User: The target is an MmcQ/YjbR family DNA-binding protein from Alphaproteobacteria.

Target sequence: MTRDEFRTLALSFAGTTQAPHFDRTAFKAKRIFATLAADGRSANLLLTPEEQEFFSAVNPAGFRRLANKWGDQGWTCATLADVDAGLMRDVLAKAWHLASPSKPVRPRRK

Starting minibinder: MSREIRQTRRMIRITERFLRELRRERRRRGEPSDNGRLNRLAEEQLRKYRERYRRLRRSERARRQ

This is the structural model for those sequences.
């Protein structure tokens, strides 16, 4: 999957916007659920620790946990060339779902 | 119990939990194709790990006799 394909896919999820995030591009619903590396070769994805373990075991070439506290919480690096588009769509849907709270955060009016 | 057996059991548990979450989400949405590829991948991985676990357990039992 190319960087442009990834960007288009990430933005296809309801309520998603993009913005600069340090040297990366962030994709945000209620929260940031994905960031695209400047070189366009990888993306970091917000997953649960269990999802991280599953995808890393199924496709170790395509998915690796981040070697920091964010990785301990489920943030996972995907190598775009090693993940097919269909699988990436499914994984991004999981990340977007996690970043789209099922509970109200706070009433926005007040 | 060998490291390999423990690791295989762990992968079974992870895959079973992941698959349950996929099925719960799919049932709620009513879209059979929404998680279809991911569900099939998880089912295949679970089948492979369960078969590997059974083989490893049989091999371990035979050695203890």
């Amino acid at each position: 999957m190319t960087r442009d394909e990834f960007r288009t896919l990430a933005l296809s999820f309801a309520g998603t916007t993009q913005a600069p995030h340090f040297d990366r591009t962030a994709f945000k619903a209620k929260r940031i659920f994905a960031t695209l590396a400047a070189d366009g070769r990888s993306a970091n994805l917000l997953l649960t620790p269990e999802e991280q373990e599953f995808f890393s075991a199924v496709n170790p070439a395509g998915f690796r946990r981040l070697a920091n506290k964010w990785g301990d919480q489920g943030w996972t690096c995907a190598t775009l060339a090693d993940v097919d588009a269909g699988l990436m769509r499914d994984v991004l849907a999981k990340a977007w779902h996690l970043a789209s709270p099922s509970k109200p955060v706070r009433p926005r009016r007040k | 119990m060998s490291r390999e057996i423990r690791q295989t059991r762990r992968m079974i548990r992870i895959t079973e939990r992941f698959l349950r979450e996929l099925r719960r989400e799919r049932r709620r949405r009513g879209e059979p194709s929404d998680n279809g590829r991911l569900n099939r991948l998880a089912e295949e991985q679970l089948r492979k790990y369960r078969e590997r676990y059974r083989r490893l357990r049989r091999s371990e039992r035979a050695r203890r006799q």

All structures and outcomes here are computed predictions, not measurements.

What do the binder replacements T15→M and R17→H do?

Advisor: Predicted binding is about the same, so the starting design remains the template, the best so far on which each mutant is built. In the binder's first helix, methionine rests against target F54 as threonine does, and histidine, like arginine, only grazes target E50.

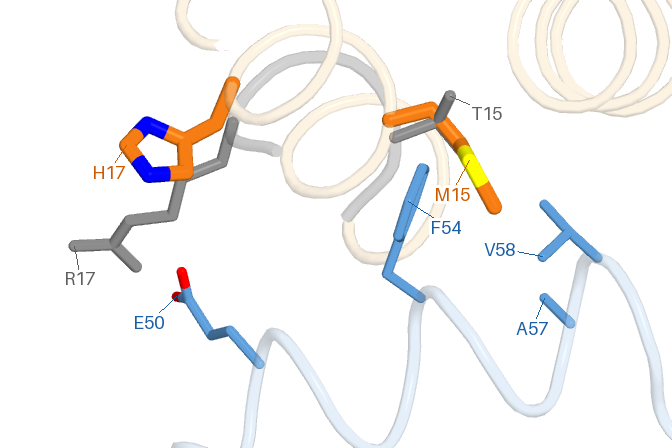
T15→M and R17→H near target E50, F54, A57 and V58, with old side chains gray, new ones orange and target residues blue. Only one of the repeated predictions is pictured each time, with dashes for its possible hydrogen bonds; a bond that most other predictions lack is treated as absent in the text.

User: What about L38→K, in the second helix?

Advisor: This mutant is predicted to bind worse. Leucine lies against target F55 and D90, whereas lysine, in a different pose, touches target E50 and forms a salt bridge with E53. A charge probably suits the original, partly nonpolar site poorly.

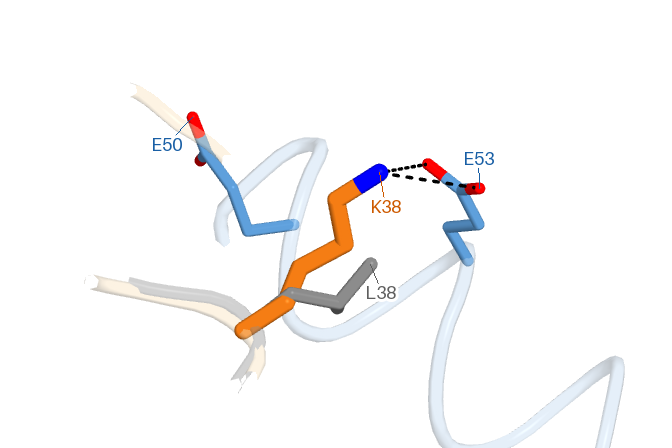
L38→K with target E50 and E53, the old binder overlaid on the new pose.

User: And N35→Q, in the connecting loop?

Advisor: Predicted binding hardly changes. Asparagine only brushes target K94 and glutamine has no lasting contact, so little seems at stake.

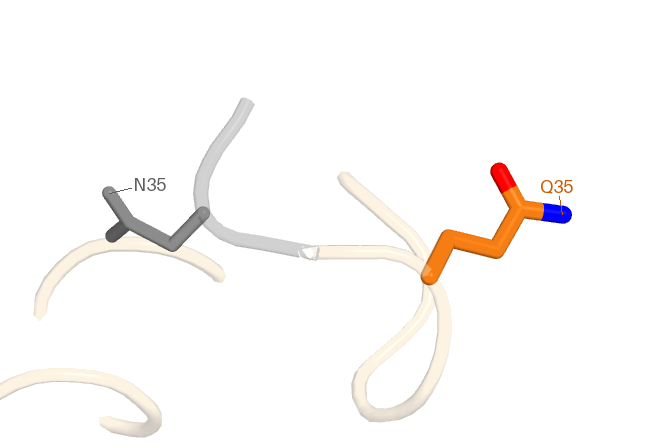
N35→Q, with the old binder overlaid on the new pose and no target residue close enough to draw.

User: How do R17→L and L38→Y fare together?

Advisor: The pair is predicted to bind more weakly. Position 17 loses its faint touch on target E50. In a different pose, tyrosine trades target F55 and D90 for V58, D84 and L87, hydrogen bonding to N59 and D84.

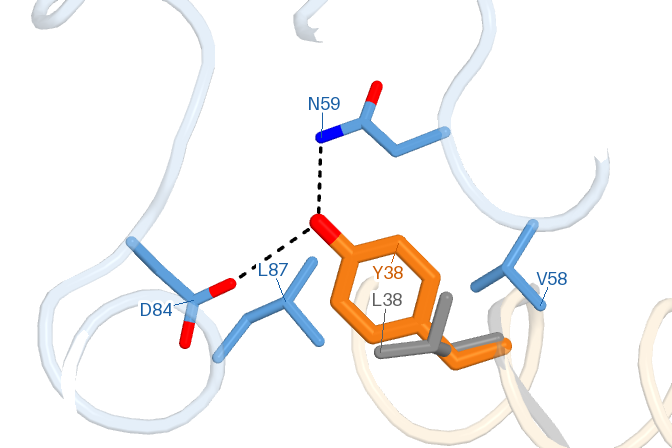
L38→Y with target V58, N59, D84 and L87, the old binder overlaid on the new pose.

User: And L38→Y alone?

Advisor: It is predicted to bind far worse, and no reliable pose emerges. The ring may be too bulky for leucine's place against target F55 and D90.

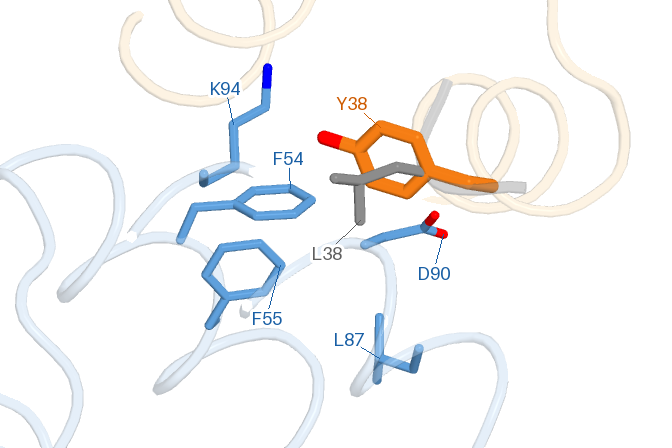
L38→Y overlaid on the earlier pose, with target F54, F55, L87, D90 and K94.

User: What happens with L22→Y and G36→E?

Advisor: Much weaker binding is predicted, again without a trustworthy pose. In the template, first-helix L22 skims target K94 and second-helix G36 has no stable target contact. These contacts explain little, and neither replacement can be singled out.

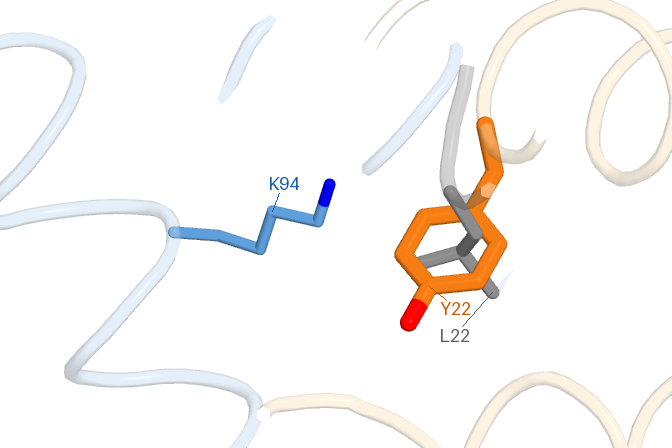
L22→Y beside target K94.

User: What does L41→F do in the second helix?

Advisor: It is predicted to bind far more tightly and becomes the template. Leucine touches target V58, while phenylalanine reaches both V58 and F54, probably covering this hydrophobic patch more fully. As the pose shifts, binder M11 gains target V58 and L22 settles against K94, although binder R37 leaves G86 and Q45 leaves V58.

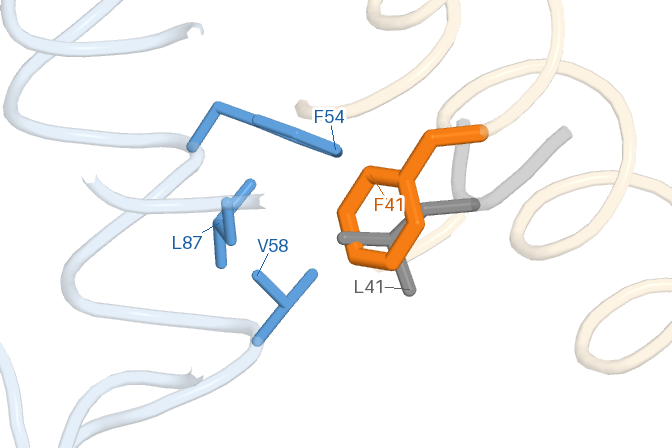
L41→F with target F54, V58 and L87.

User: How about F18→L with R28→E, both in the first helix?

Advisor: Tighter binding is predicted, so both join F41 in the template. Position 18 exchanges target E51 and F55 for K94 while keeping F54. Position 28, previously without steady contact, now grazes target H97 and K103. The pose shifts, giving binder R17 a salt bridge to target E50 and easing binder E21 away from that like charge. Better charge pairing may help, but the credit cannot be divided between the replacements.

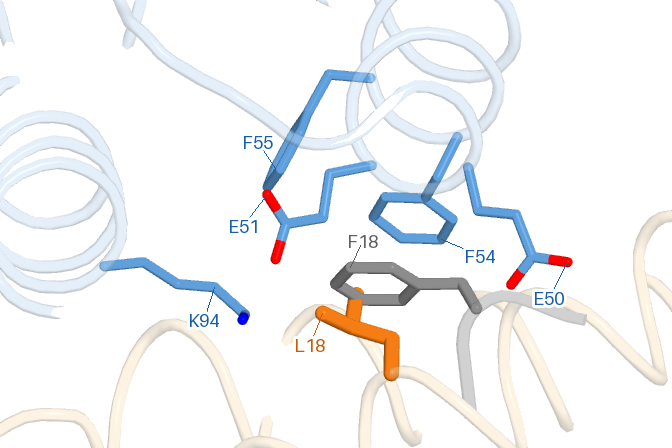
F18→L with target E50, E51, F54, F55 and K94.

User: What about M11→H and D34→H?

Advisor: This mutant is predicted to bind worse. In the first helix, position 11 keeps target A57 but loses F54. In the loop, H34 newly touches target D90, A93 and K94. The pose shifts, and binder R17 switches its salt bridge from target E50 to E53. Losing methionine's nonpolar contact may matter, though either histidine could be responsible.

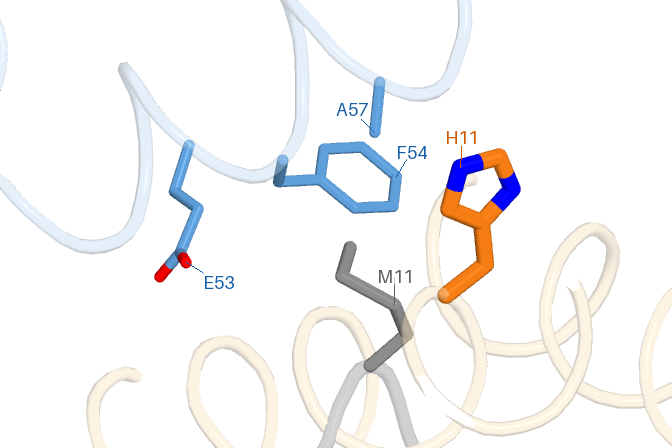
M11→H with target E53, F54 and A57.

User: And Q45→Y, in the second helix?

Advisor: Predicted binding is essentially unchanged, and Q45 stays. Both side chains lie against target F54 and V58, so the ring reaches no new partner.

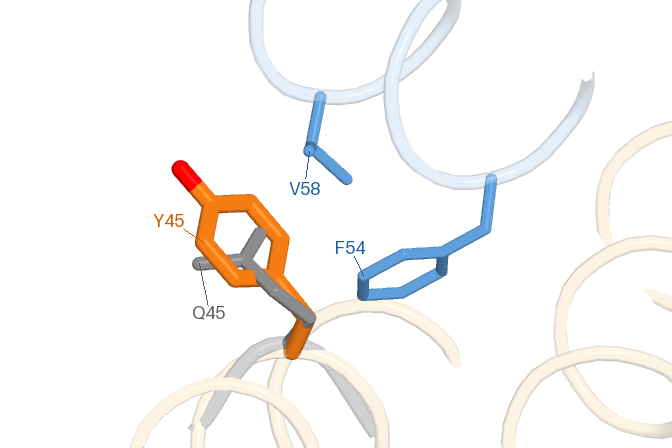
Q45→Y with target F54 and V58.

User: What comes of R17→K with L38→R?

Advisor: The mutant is predicted to bind much more weakly. Position 17 loses its salt bridge to target E50. Position 38 gives up target F55, L87 and a backbone hydrogen bond with D90, pairing instead with E53 in a different pose. The resemblance to L38→K suggests that charge at 38 is disruptive, though K17 may contribute.

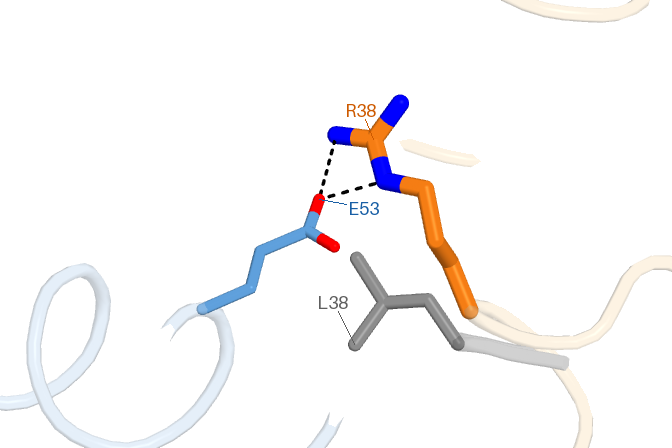
L38→R with target E53, the old binder overlaid on the new pose.

User: What does E25→D do in the first helix?

Advisor: It is predicted to bind about as well, and the template stands. Glutamate forms a salt bridge with target K94 and touches H97, while the shorter aspartate scarcely reaches either. Those contacts appear dispensable.

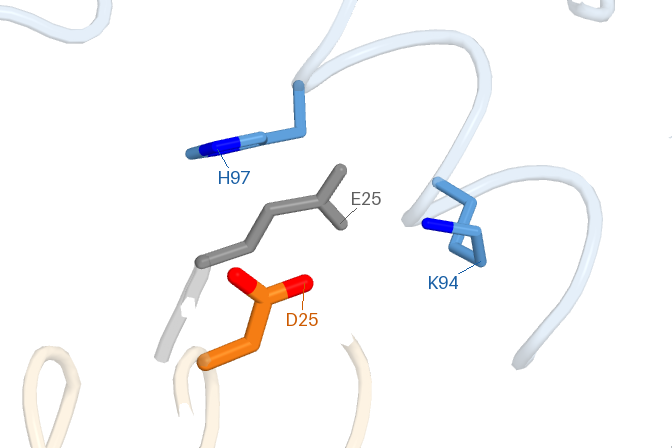
E25→D with target K94 and H97.

User: And D34→A, in the loop?

Advisor: This one is predicted to bind better, and A34 enters the template. Neither side chain steadily touches the target, and binder E25 loses target H97, so contacts do not explain the gain. Removing a negative charge near target D90 may relieve repulsion.

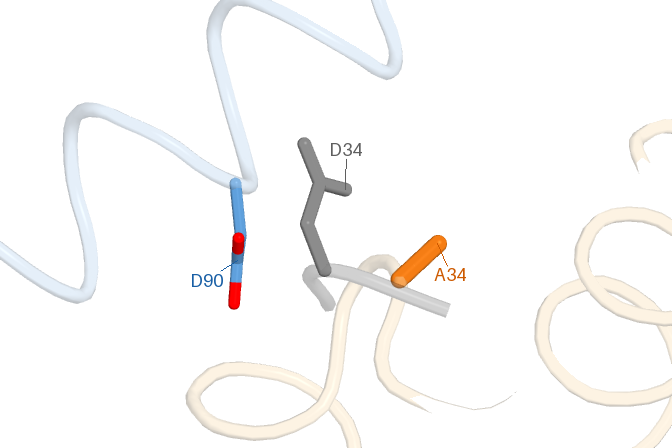
D34→A near target D90.

User: How do Q7→M and R29→L fare?

Advisor: Together they are predicted to bind worse. In the first helix, Q7 brushes target E53 and R29 leans on H97, but neither nonpolar replacement keeps a steady contact. Either loss could matter.

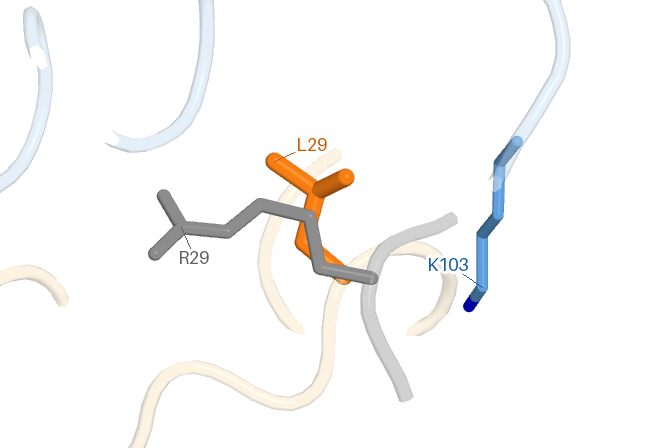
R29→L near target K103, the old binder overlaid on the new pose.

User: What about R10→H with N35→Q?

Advisor: Far weaker binding is predicted. First-helix position 10 loses its salt bridge to target E53, and position 35 its faint contact with D90. The pose shifts, also breaking the bridge between binder R17 and target E50. Since N35→Q alone made little difference on an earlier template, the shorter, mostly uncharged H10 is the likelier cause.

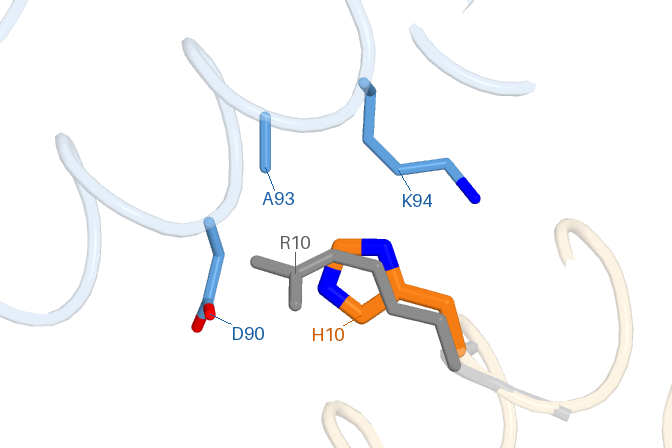
The R10→H mutant with target D90, A93 and K94, the old binder overlaid on the new pose.

User: And R10→H with M11→L?

Advisor: That pair is predicted to bind worse. Histidine only grazes target E53, while leucine loses F54 and scarcely meets A57. Binder R17 picks up a salt bridge to E53 in the shifted pose, which may partly compensate.

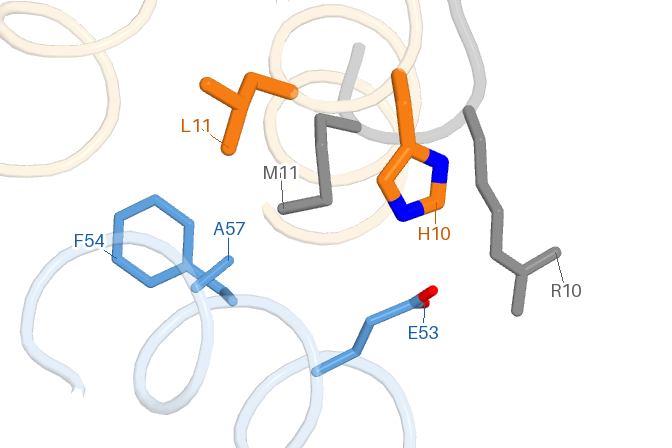
M11→L and R10→H with target E53, F54 and A57.

User: What does E21→L do in the first helix?

Advisor: The mutant is predicted to bind more weakly. Glutamate lightly touches target K94, whereas leucine settles against T48 and E50. The pose shifts, parting binder I14 from target E50 and binder L18 from K94. The new contact may draw the helix into a less favorable position.

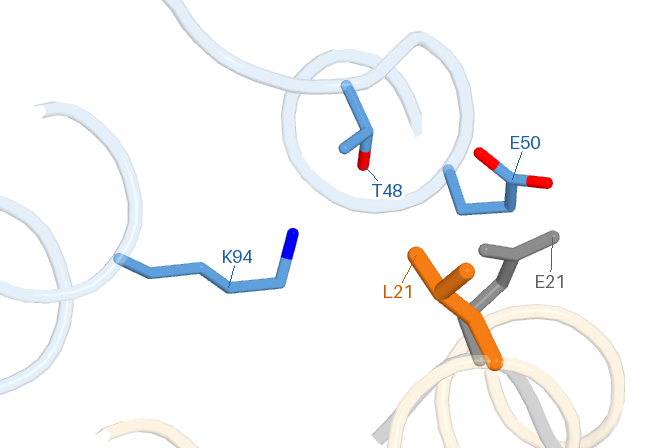
E21→L with target T48, E50 and K94, the old binder overlaid on the new pose.

User: And Y49→F, in the second helix?

Advisor: Predicted binding holds level, so Y49 stays. Either ring rests on target V58, suggesting that the hydroxyl adds little.

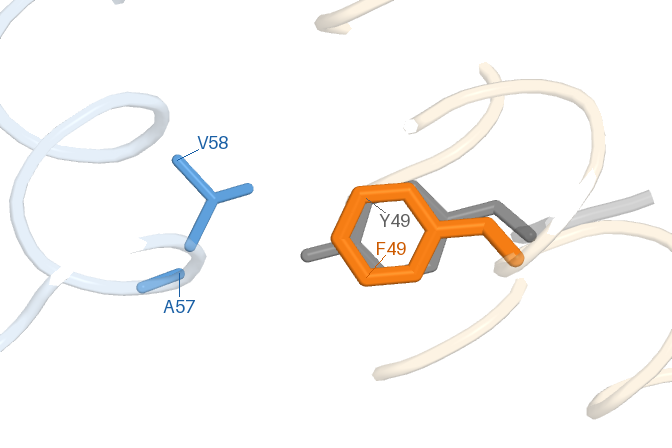
Y49→F with target A57 and V58.

User: Which design comes out best overall?

Advisor: The template carrying F18→L, R28→E, D34→A and L41→F. It is predicted to bind far better than the start, with a confidently modelled interface.

Final sequence: MSREIRQTRRMIRITERLLRELRRERRERGEPSANGRLNRFAEEQLRKYRERYRRLRRSERARRQ

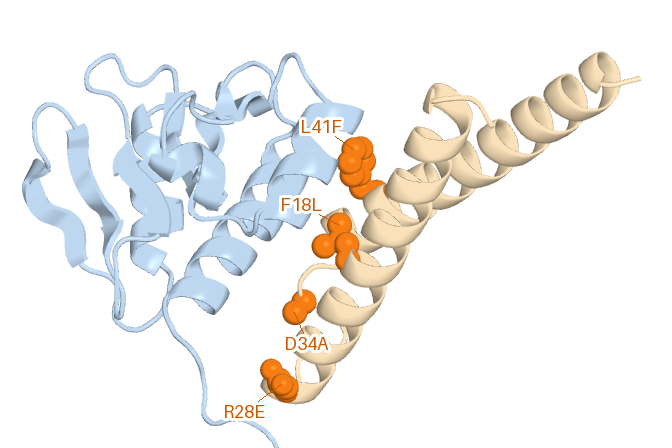
The final complex, with the target pale blue, the binder pale orange and side chains that differ from the start as orange spheres.

User: What does this target want from a binder?

Advisor: The predictions favor nonpolar cover over target F54, F55, A57, V58 and L87. Binder F41 gives the clearest gain, and L38 fares better than the charged or aromatic alternatives tried. Binder M11, T15 and L18 also meet F54, while positions 45 and 49 tolerate some variation beside V58.

Around that patch, the predictions favor long, positive side chains facing the target's acids, with binder R10 at E53, R17 at E50 and R37 at D84, though the evidence for R10 and R17 comes from paired replacements and R37 is untested. Binder E25 pairs with target K94, but aspartate serves about as well. Alanine is preferred to aspartate at binder position 34.

They argue against lysine, arginine or tyrosine at binder position 38, leucine at 21 and, less certainly, histidine at 10 or replacing M11. New contacts alone are a poor guide, since several mutants gain them in an altered pose and are still predicted to bind worse.